# Antibody variants against a HicB-like antitoxin

The target was the HicB-like antitoxin of toxin-antitoxin system domain-containing protein from Exiguobacterium.

Target sequence: MQKFKYYAVITPDLEDGGFLVRFPDLENVYTEGETLLESVKHAEEVLESMLEVMIDYNDEFSPPSPVSEITIAEGESLVAVEVNVTPKGTTGDFRR

Starting Fv, with heavy (HC) and light (LC) chains each numbered sequentially: VH: QVHLVQSGAEVKKPGASVKVSCKASGYTFTTGYLHWVRQAPGQRLEWMGWINLKNGNTRYSQKFQDRVTITRDTSASTAYMELSSLRSEDTAVYYCALDYFGSGARRKTIWGQGTMVTVSS VL: DIVMTQSPDSLAVSLGERATINCKSSQNLSKALAALIHFAWYQQKPGQPPKLLFYWASRRQSGVPDRFSGSGSGTDFTLTISSLQAEDVAVYYCHQQFYFPMTFGGGTKVEIK

Here is the predicted structure of the unmutated complex.
């Protein structure tokens, strides 16, 4: 089990309603939600799922930036997202 | 508005290489991912690889890894895909596609117009 | 590689009637609902590049008509056009961005009966 903590930026979607979620350090990890609380839950779920995939396939991904280096616009929320990723089995597993 | 304009059609012989360009207007290549996807006549879309525009890191489909090179020139807002050792099976329309978060927070995907590459003896 | 299998290969539907397109992945793509945003449906008209409809199986892109909806999870995904219009004649592709290489379905051609 390996612990990861990244900051998510959550932005109200003024065009379609709801909220948009992005991770400044992980540009391929993003989601959305209907409410702010749902968006936080979705941020946790997508971060865990995508990190599992990247770790399972030994992909490179950026380390988390310190909060002081993350800039957000007015109306956006900055959320610390912490997830645990359990390493998959060893050689011979058919996950590819 | 962000638009992707690709270089023109190419006719090549087997064994040659081709380099297709993809120029963005209205977007500076500082973040996002640029993909290359091809479509042979009557066939499905096939992902070839991507480049992370922020850091230049690439990922290639294993099928193409020995023959494809994806690069970018940030100052020209242009990405390139070079495919070497061409075969007749490489005859396809080659698309670039940009995934980005422009000035807003919404993830957007836009596609270039496509570049026909014909490989024939 | 994850194989995306679409059915049917082609579909003829009368104007105003429902069109249903299925996509099945060779492996489970979803561990949580939020991660489905890395699953997409594309529309492609002749001579044009693909156009993104959804990048979450059930949520449409801005500017996509209400008649388009997506559903599904795990290995089974569905695109529904509730009332087919003439402008919806196209080939539709599912696409996954969870596993490398990213892969597309074989396409479903939708025509007016």
């Amino acid at each position: 089990m390996q612990k990861f903590k990244y900051y998510a930026v959550i932005t109200p979607d003024l065009e379609d309603g709801g909220f948009l979620v992005r991770f400044p350090d992980l540009e391929n990890v993003y989601t959305e939600g209907e409410t702010l609380l749902e968006s936080v839950k979705h941020a946790e779920e997508v971060l865990e799922s995508m990190l599992e995939v990247m770790i399972d396939y030994n992909d490179e991904f950026s380390p988390p930036s310190p909060v002081s280096e993350i800039t957000i616009a007015e109306g956006e929320s900055l959320v610390a997202v912490e997830v645990n990723v359990t390493p998959k089995g060893t050689t011979g597993d058919f996950r590819r | 508005q962000v638009h992707l304009v690709q270089s023109g059609a190419e006719v090549k012989k087997p064994g040659a290489s081709v380099k297709v360009s993809c120029k963005a207007s209205g977007y500076t290549f500082t973040t996002g991912y640029l993909h290359w996807v091809r479509q042979a006549p009557g066939q499905r879309l096939e992902w070839m690889g991507w480049i992370n525009l922020k850091n230049g890191n690439t990922r290639y489909s294993q099928k193409f890894q020995d023959r494809v090179t994806i690069t970018r020139d940030t100052s020209a807002s242009t990405a390139y895909m070079e495919l070497s050792s061409l075969r007749s099976e490489d005859t396809a329309v080659y698309y670039c596609a940009l995934d980005y978060f422009g000035s807003g927070a919404r993830r957007k995907t836009i596609w270039g117009q496509g570049t026909m590459v014909t490989v024939s003896s | 590689d994850i194989v995306m299998t679409q059915s049917p290969d082609s579909l003829a539907v009368s104007l105003g009637e429902r069109a249903t397109i299925n996509c099945k992945s060779s492996q489970n793509l979803s561990k949580a609902l939020a991660a489905l945003i890395h699953f997409a449906w594309y529309q492609q008209k002749p001579g044009q590049p693909p156009k993104l409809l959804f990048y979450w199986a059930s949520r449409r892109q801005s500017g996509v008509p209400d008649r388009f909806s997506g559903s599904g999870s795990g290995t089974d995904f569905t695109l529904t056009i509730s009332s087919l219009q003439a402008e919806d004649v196209a080939v539709y592709y599912c696409h996954q961005q969870f596993y490398f290489p990213m892969t597309f379905g074989g396409g479903t051609k939708v025509e007016i009966k």

All structures and binding effects described here were inferred by computation, not observed.

## Mutant 1

Swapping Y to W at HC position 33, F to L at LC 98 and Y to N at LC 99 had a strongly negative predicted effect. In the parent sequence, HC Y33 lay against target E27, LC F98 against target M50, and LC Y99 against target V53 and Y57. The mutant could not be placed reliably, but shrinking both LC aromatics plausibly uncovered that hydrophobic patch.

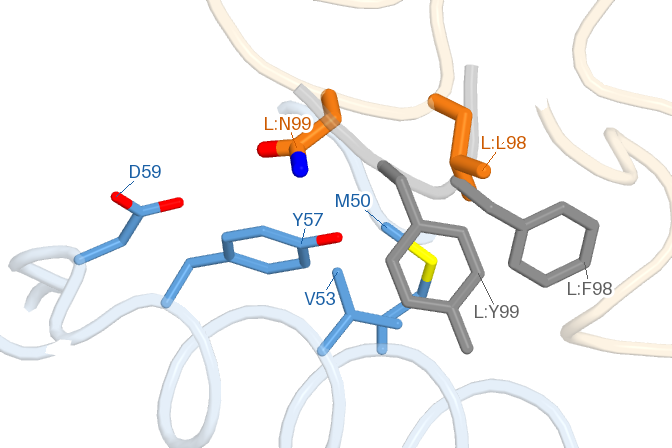
LC Y to N at 99 and F to L at 98 near target M50, V53, Y57 and D59, with old side chains gray, new ones orange and target residues blue. Only one of the repeated predictions is pictured each time, with dashes for its possible hydrogen bonds; the text counts only contacts that most of the models share.

## Mutant 2

With A to I at HC 105, A to N at LC 35 and Y to M at LC 99, the design ranked far lower. No dependable model emerged. HC A105 had nestled against target T11 and L20, and LC A35 had grazed target V46 and S49, so crowding at either alanine was possible.

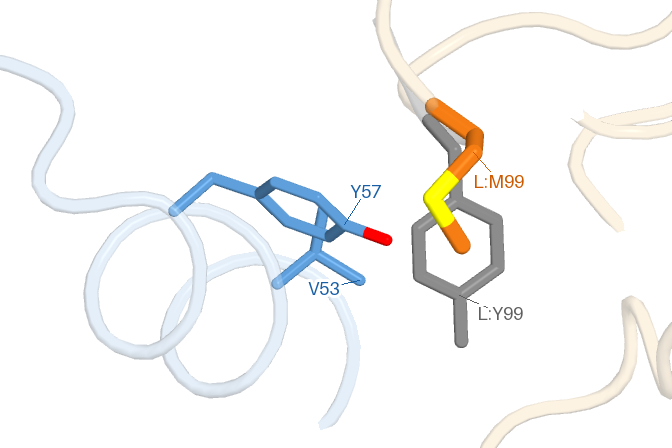
LC Y to M at 99, laid onto the parent pose, near target V53 and Y57.

## Mutant 3

R to M at HC 107, A to P at LC 34 and A to I at LC 35 were predicted to impair binding. HC M107 still met target Y30, but the binder shifted, and LC 34, 35 and 37 lost their hold. LC A34 had made a backbone hydrogen bond to target T31; proline, which lacks an amide hydrogen and restricts the backbone, may have unsettled this stretch of CDR-L1.

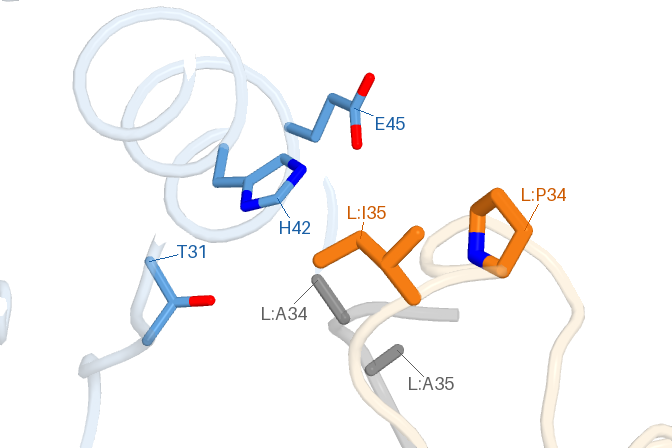
LC A to P at 34 and A to I at 35 near target T31, H42 and E45, with the old binder laid onto the new pose.

## Mutant 4

Three LC swaps, L to M at 33, I to V at 37 and S to H at 62, left the ranking about level, and the parent sequence stayed. LC M33 reached target H42 and E45, and LC H62 hydrogen-bonded to target E15. However, the shorter LC V37 let go of target Y30, T31 and E32, and LC A34 lost its bond to target T31. Gains and losses apparently cancelled.

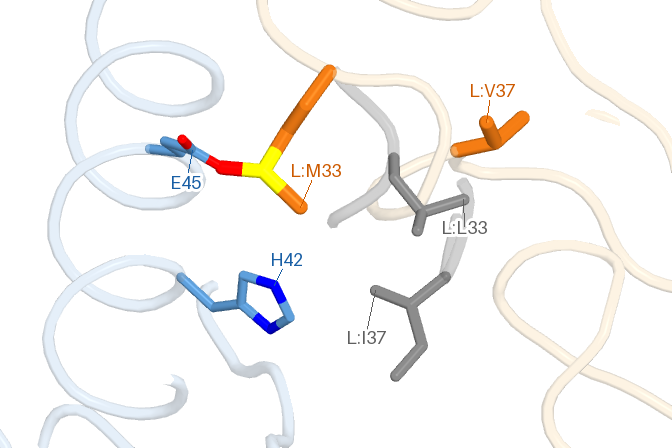
LC I to V at 37 and L to M at 33, with target H42 and E45 and the old binder laid onto the new pose.

## Mutant 5

The calculation strongly disfavored T to Y at HC 31, A to Y at HC 105 and F to T at LC 100. The binding mode became uncertain. Tyrosine may have been too bulky for the alanine's place by target T11 and L20, while threonine removed the LC ring that had rested on target D59.

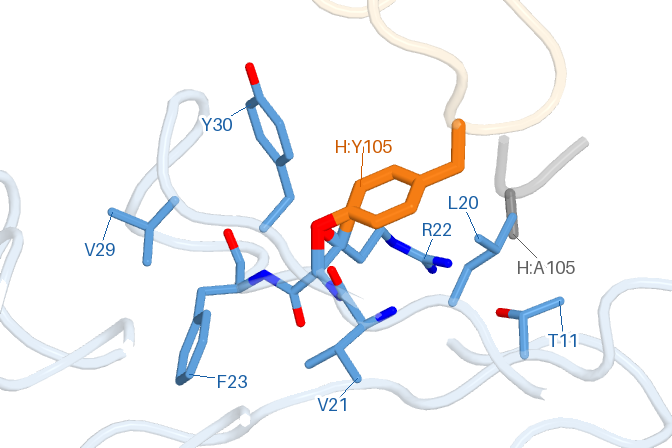
HC A to Y at 105 among target T11, L20, R22 and Y30.

## Mutant 6

G to Q at HC 32, F to D at HC 101 and R to E at LC 59 together scored far below the parent sequence, with no trustworthy placement. HC G32 had bonded through its backbone to target E27, HC F101 had leaned on target R22 and Y30, and LC R59 had sat near target E32 and E34. Losing a ring and adding carboxylates probably suited this acidic surface poorly.

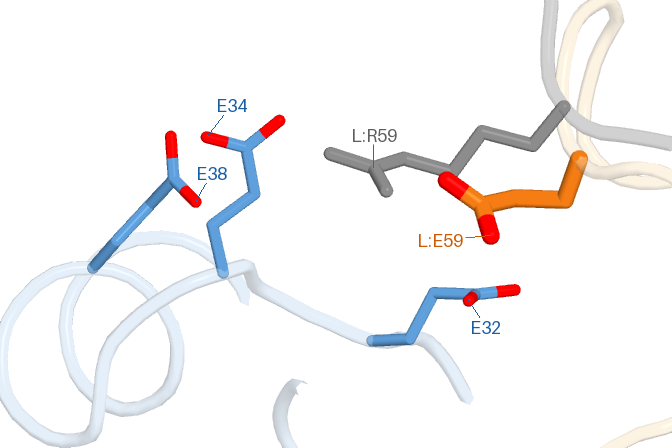
LC R to E at 59, laid onto the parent pose, near target E32, E34 and E38.

## Mutant 7

Two CDR-H3 swaps, A to Y at HC 105 and R to Y at HC 107, had a negative predicted effect. HC Y107 kept the arginine's contact with target Y30. HC Y105 only skimmed target E15 and L20, suggesting that the ring could not settle where the methyl group had fitted.

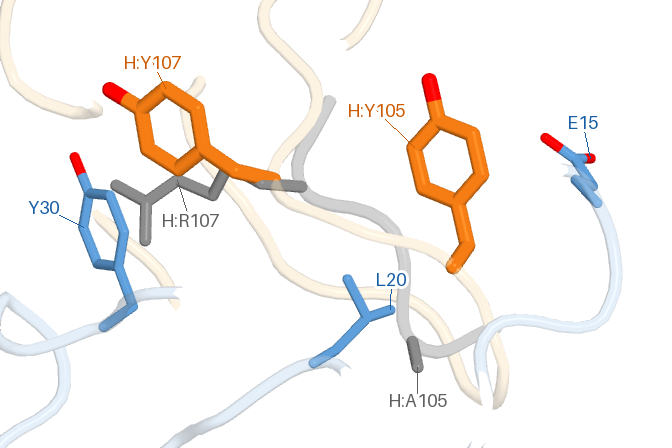
HC A to Y at 105 and R to Y at 107 near target E15, L20 and Y30, with the old binder laid onto the new pose.

## Mutant 8

T to D at HC 31, A to L at LC 34 and F to Y at LC 100 ranked far higher, and all were carried into the new parent sequence. LC L34 kept the backbone bond to target T31 and traded contact with target H42 for E45. LC L36 gained target E32 as LC I37 released it. HC D31 made no lasting contact, and LC Y100 only brushed target Y57 and D59. A better-seated CDR-L1 was conceivable, but these contacts hardly explained so large a gain.

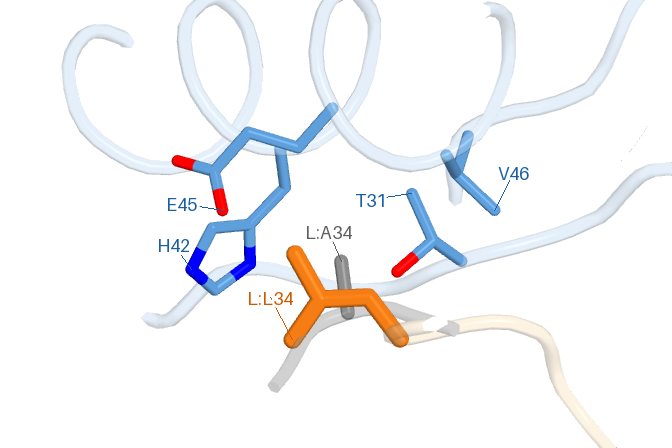
LC A to L at 34 beside target T31, H42, E45 and V46.

## Mutant 9

Y to H at HC 33, L to A at LC 36 and Q to S at LC 97 were predicted to impair binding severely. The complex could not be modelled with assurance. LC Q97 had lacked any consistent contact, so suspicion fell more on trimming LC L36, which covered target T31 and E32, or shrinking the HC ring beside target E27.

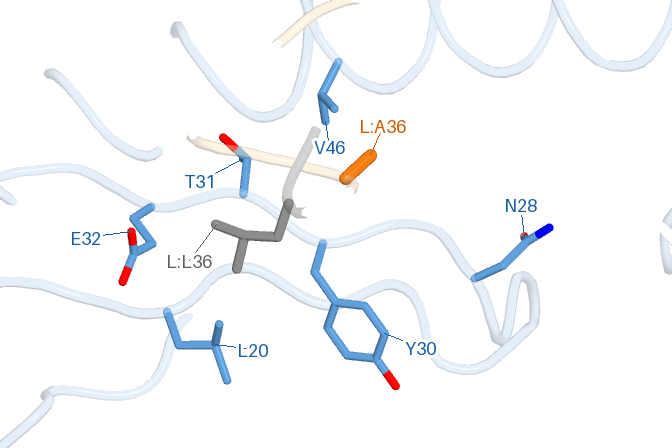
LC L to A at 36, laid onto the parent pose, near target Y30, T31 and E32.

## Mutant 10

A to N at HC 105, H to T at LC 38 and Y to G at LC 99 scored far below the parent sequence. HC N105 hydrogen-bonded to target T11 and R22, but the binder moved. LC T38 lost even the histidine's faint touch on target N28, glycine left target V53 uncovered, and LC F98 came off target M50. The new bonds seemingly could not repay the lost hydrophobic contact.

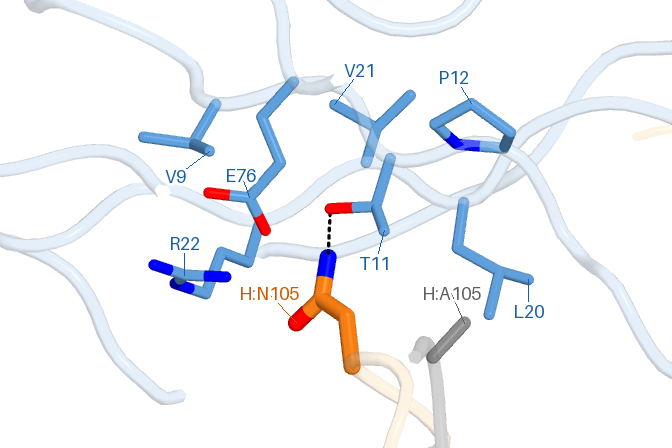
HC A to N at 105 among target T11, L20 and R22.

## Mutant 11

The pair K to L at LC 31 and H to Y at LC 38 was disfavored by the calculation. Both side chains had been marginal to the interface. Now LC L31 pressed against target S49 and M50, and LC Y38 hydrogen-bonded to the backbone of target N28 and Y30. The pose changed too, and the richer contacts did not explain the drop.

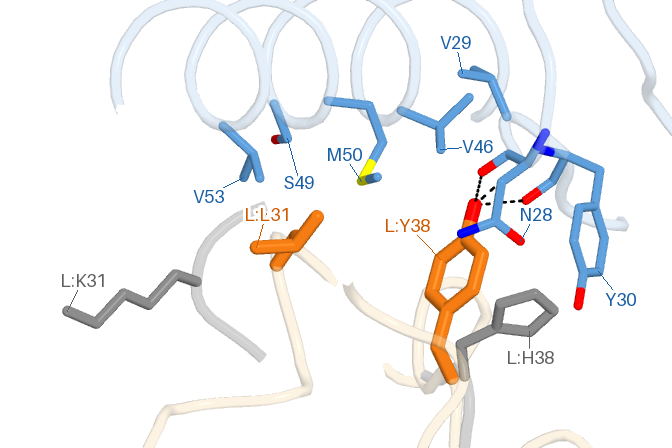
LC H to Y at 38 and K to L at 31 near target N28, Y30, S49 and M50, with the old binder laid onto the new pose.

## Mutant 12

After G to M at HC 104, N to L at LC 28 and L to M at LC 33, the design ranked much lower. Neither LC position engaged the target steadily, before or after. HC M104 reached target L14, whereas the glycine had just skirted target T11, and the binder shifted. Losing glycine's flexibility may have distorted CDR-H3.

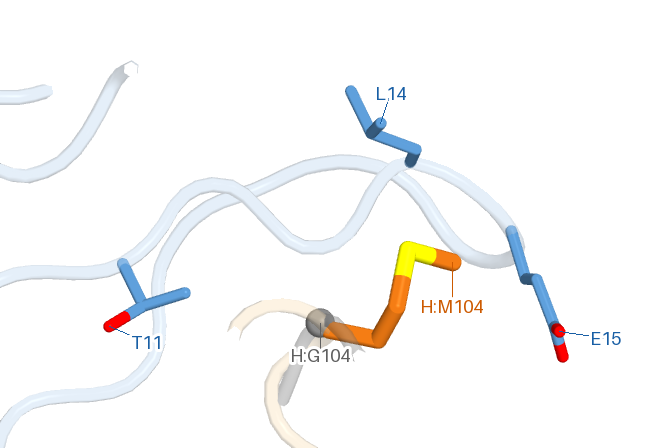
HC G to M at 104 near target T11, L14 and E15.

## Mutant 13

For Y to T at HC 33 with L to Y at LC 34, the predicted effect was negative. LC Y34 kept the bond to target T31, added one to target E45 and reached target H42. HC T33 replaced ring packing on target E27 with a hydrogen bond. Perhaps that packing was worth more, though the two swaps were not separated.

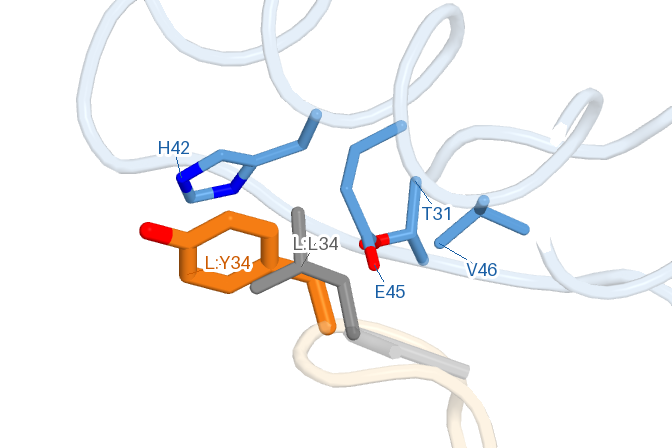
LC L to Y at 34 beside target T31, H42, E45 and V46.

## Mutant 14

K to N at HC 54, K to L at LC 31 and Y to M at LC 99 were predicted to improve binding, and this mutant became the parent sequence. HC N54 bonded to the backbone of target E69, where lysine had found no regular partner, and its CDR-H2 neighbors bonded to target P24, D25 and S65. LC L31 and M99 moved from target S49 and V53, respectively, onto Y57. Both LC swaps had appeared in disfavored mutants, so context evidently mattered.

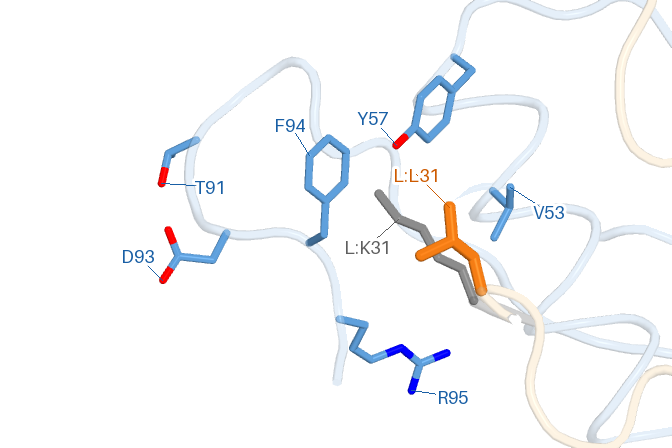
LC K to L at 31 near target V53 and Y57.

## Mutant 15

H to L at LC 38 and M to F at LC 99 scored above the parent sequence, and both were kept. LC L38 retained the histidine's contacts with target N28 and Y30 but not E27, and LC F99 stayed on target Y57. LC L31 and A35 closed onto target M50, and LC L34 onto target V46. This added hydrophobic burial probably outweighed the loss of the CDR-H2 bonds to target P24, D25 and S65.

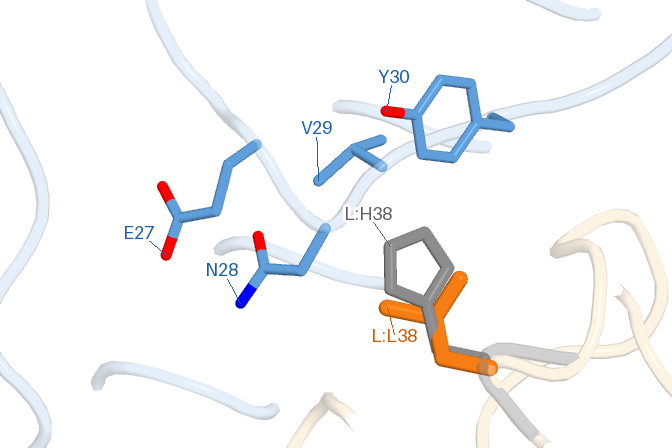
LC H to L at 38 beside target E27, N28, V29 and Y30.

## The final design and what the target wants

Mutant 15 was the best overall, ranking far above the start with a confidently predicted interface. It carried HC D31 and N54, and LC L31, L34, L38, F99 and Y100.

Final sequence: VH: QVHLVQSGAEVKKPGASVKVSCKASGYTFTDGYLHWVRQAPGQRLEWMGWINLNNGNTRYSQKFQDRVTITRDTSASTAYMELSSLRSEDTAVYYCALDYFGSGARRKTIWGQGTMVTVSS VL: DIVMTQSPDSLAVSLGERATINCKSSQNLSLALLALILFAWYQQKPGQPPKLLFYWASRRQSGVPDRFSGSGSGTDFTLTISSLQAEDVAVYYCHQQFFYPMTFGGGTKVEIK

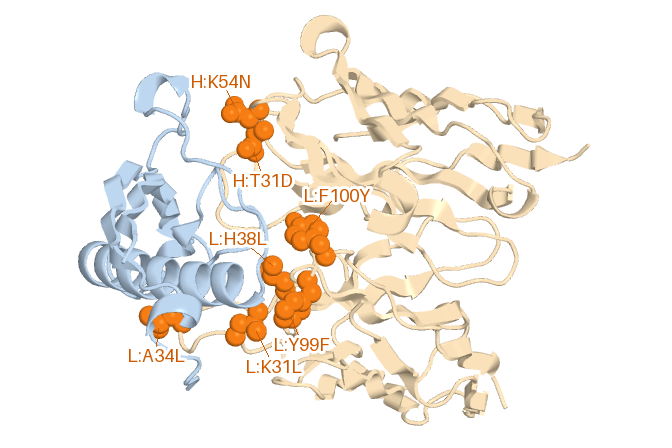
The whole final complex, with the target pale blue, the binder pale orange and side chains differing from the start as orange spheres.

Because swaps came in groups, individual preferences remained inferences. The predictions favored hydrophobic cover for target V46, M50, V53, M54 and Y57, supplied by LC L31, L34, F98 and F99 and the small LC A32 and A35. Around target Y30, they favored LC L36, L38 and W56 and HC F101, with LC 34 and 36 bonding through their backbones to target T31 and Y30.

The acidic rim suited arginines: HC R106 paired with target E15 and D16, HC R59 with target D59, and LC R59 with target E32. Target E27 was met by aromatics, HC Y33 and W50 and LC Y100.

The calculation disfavored mutants that enlarged HC G104 or A105, replaced HC Y33, put proline at LC 34, trimmed LC L36, made LC 99 small or polar, or placed acids at HC 101 and LC 59. Extra hydrogen bonds alone were no assurance of better predicted binding.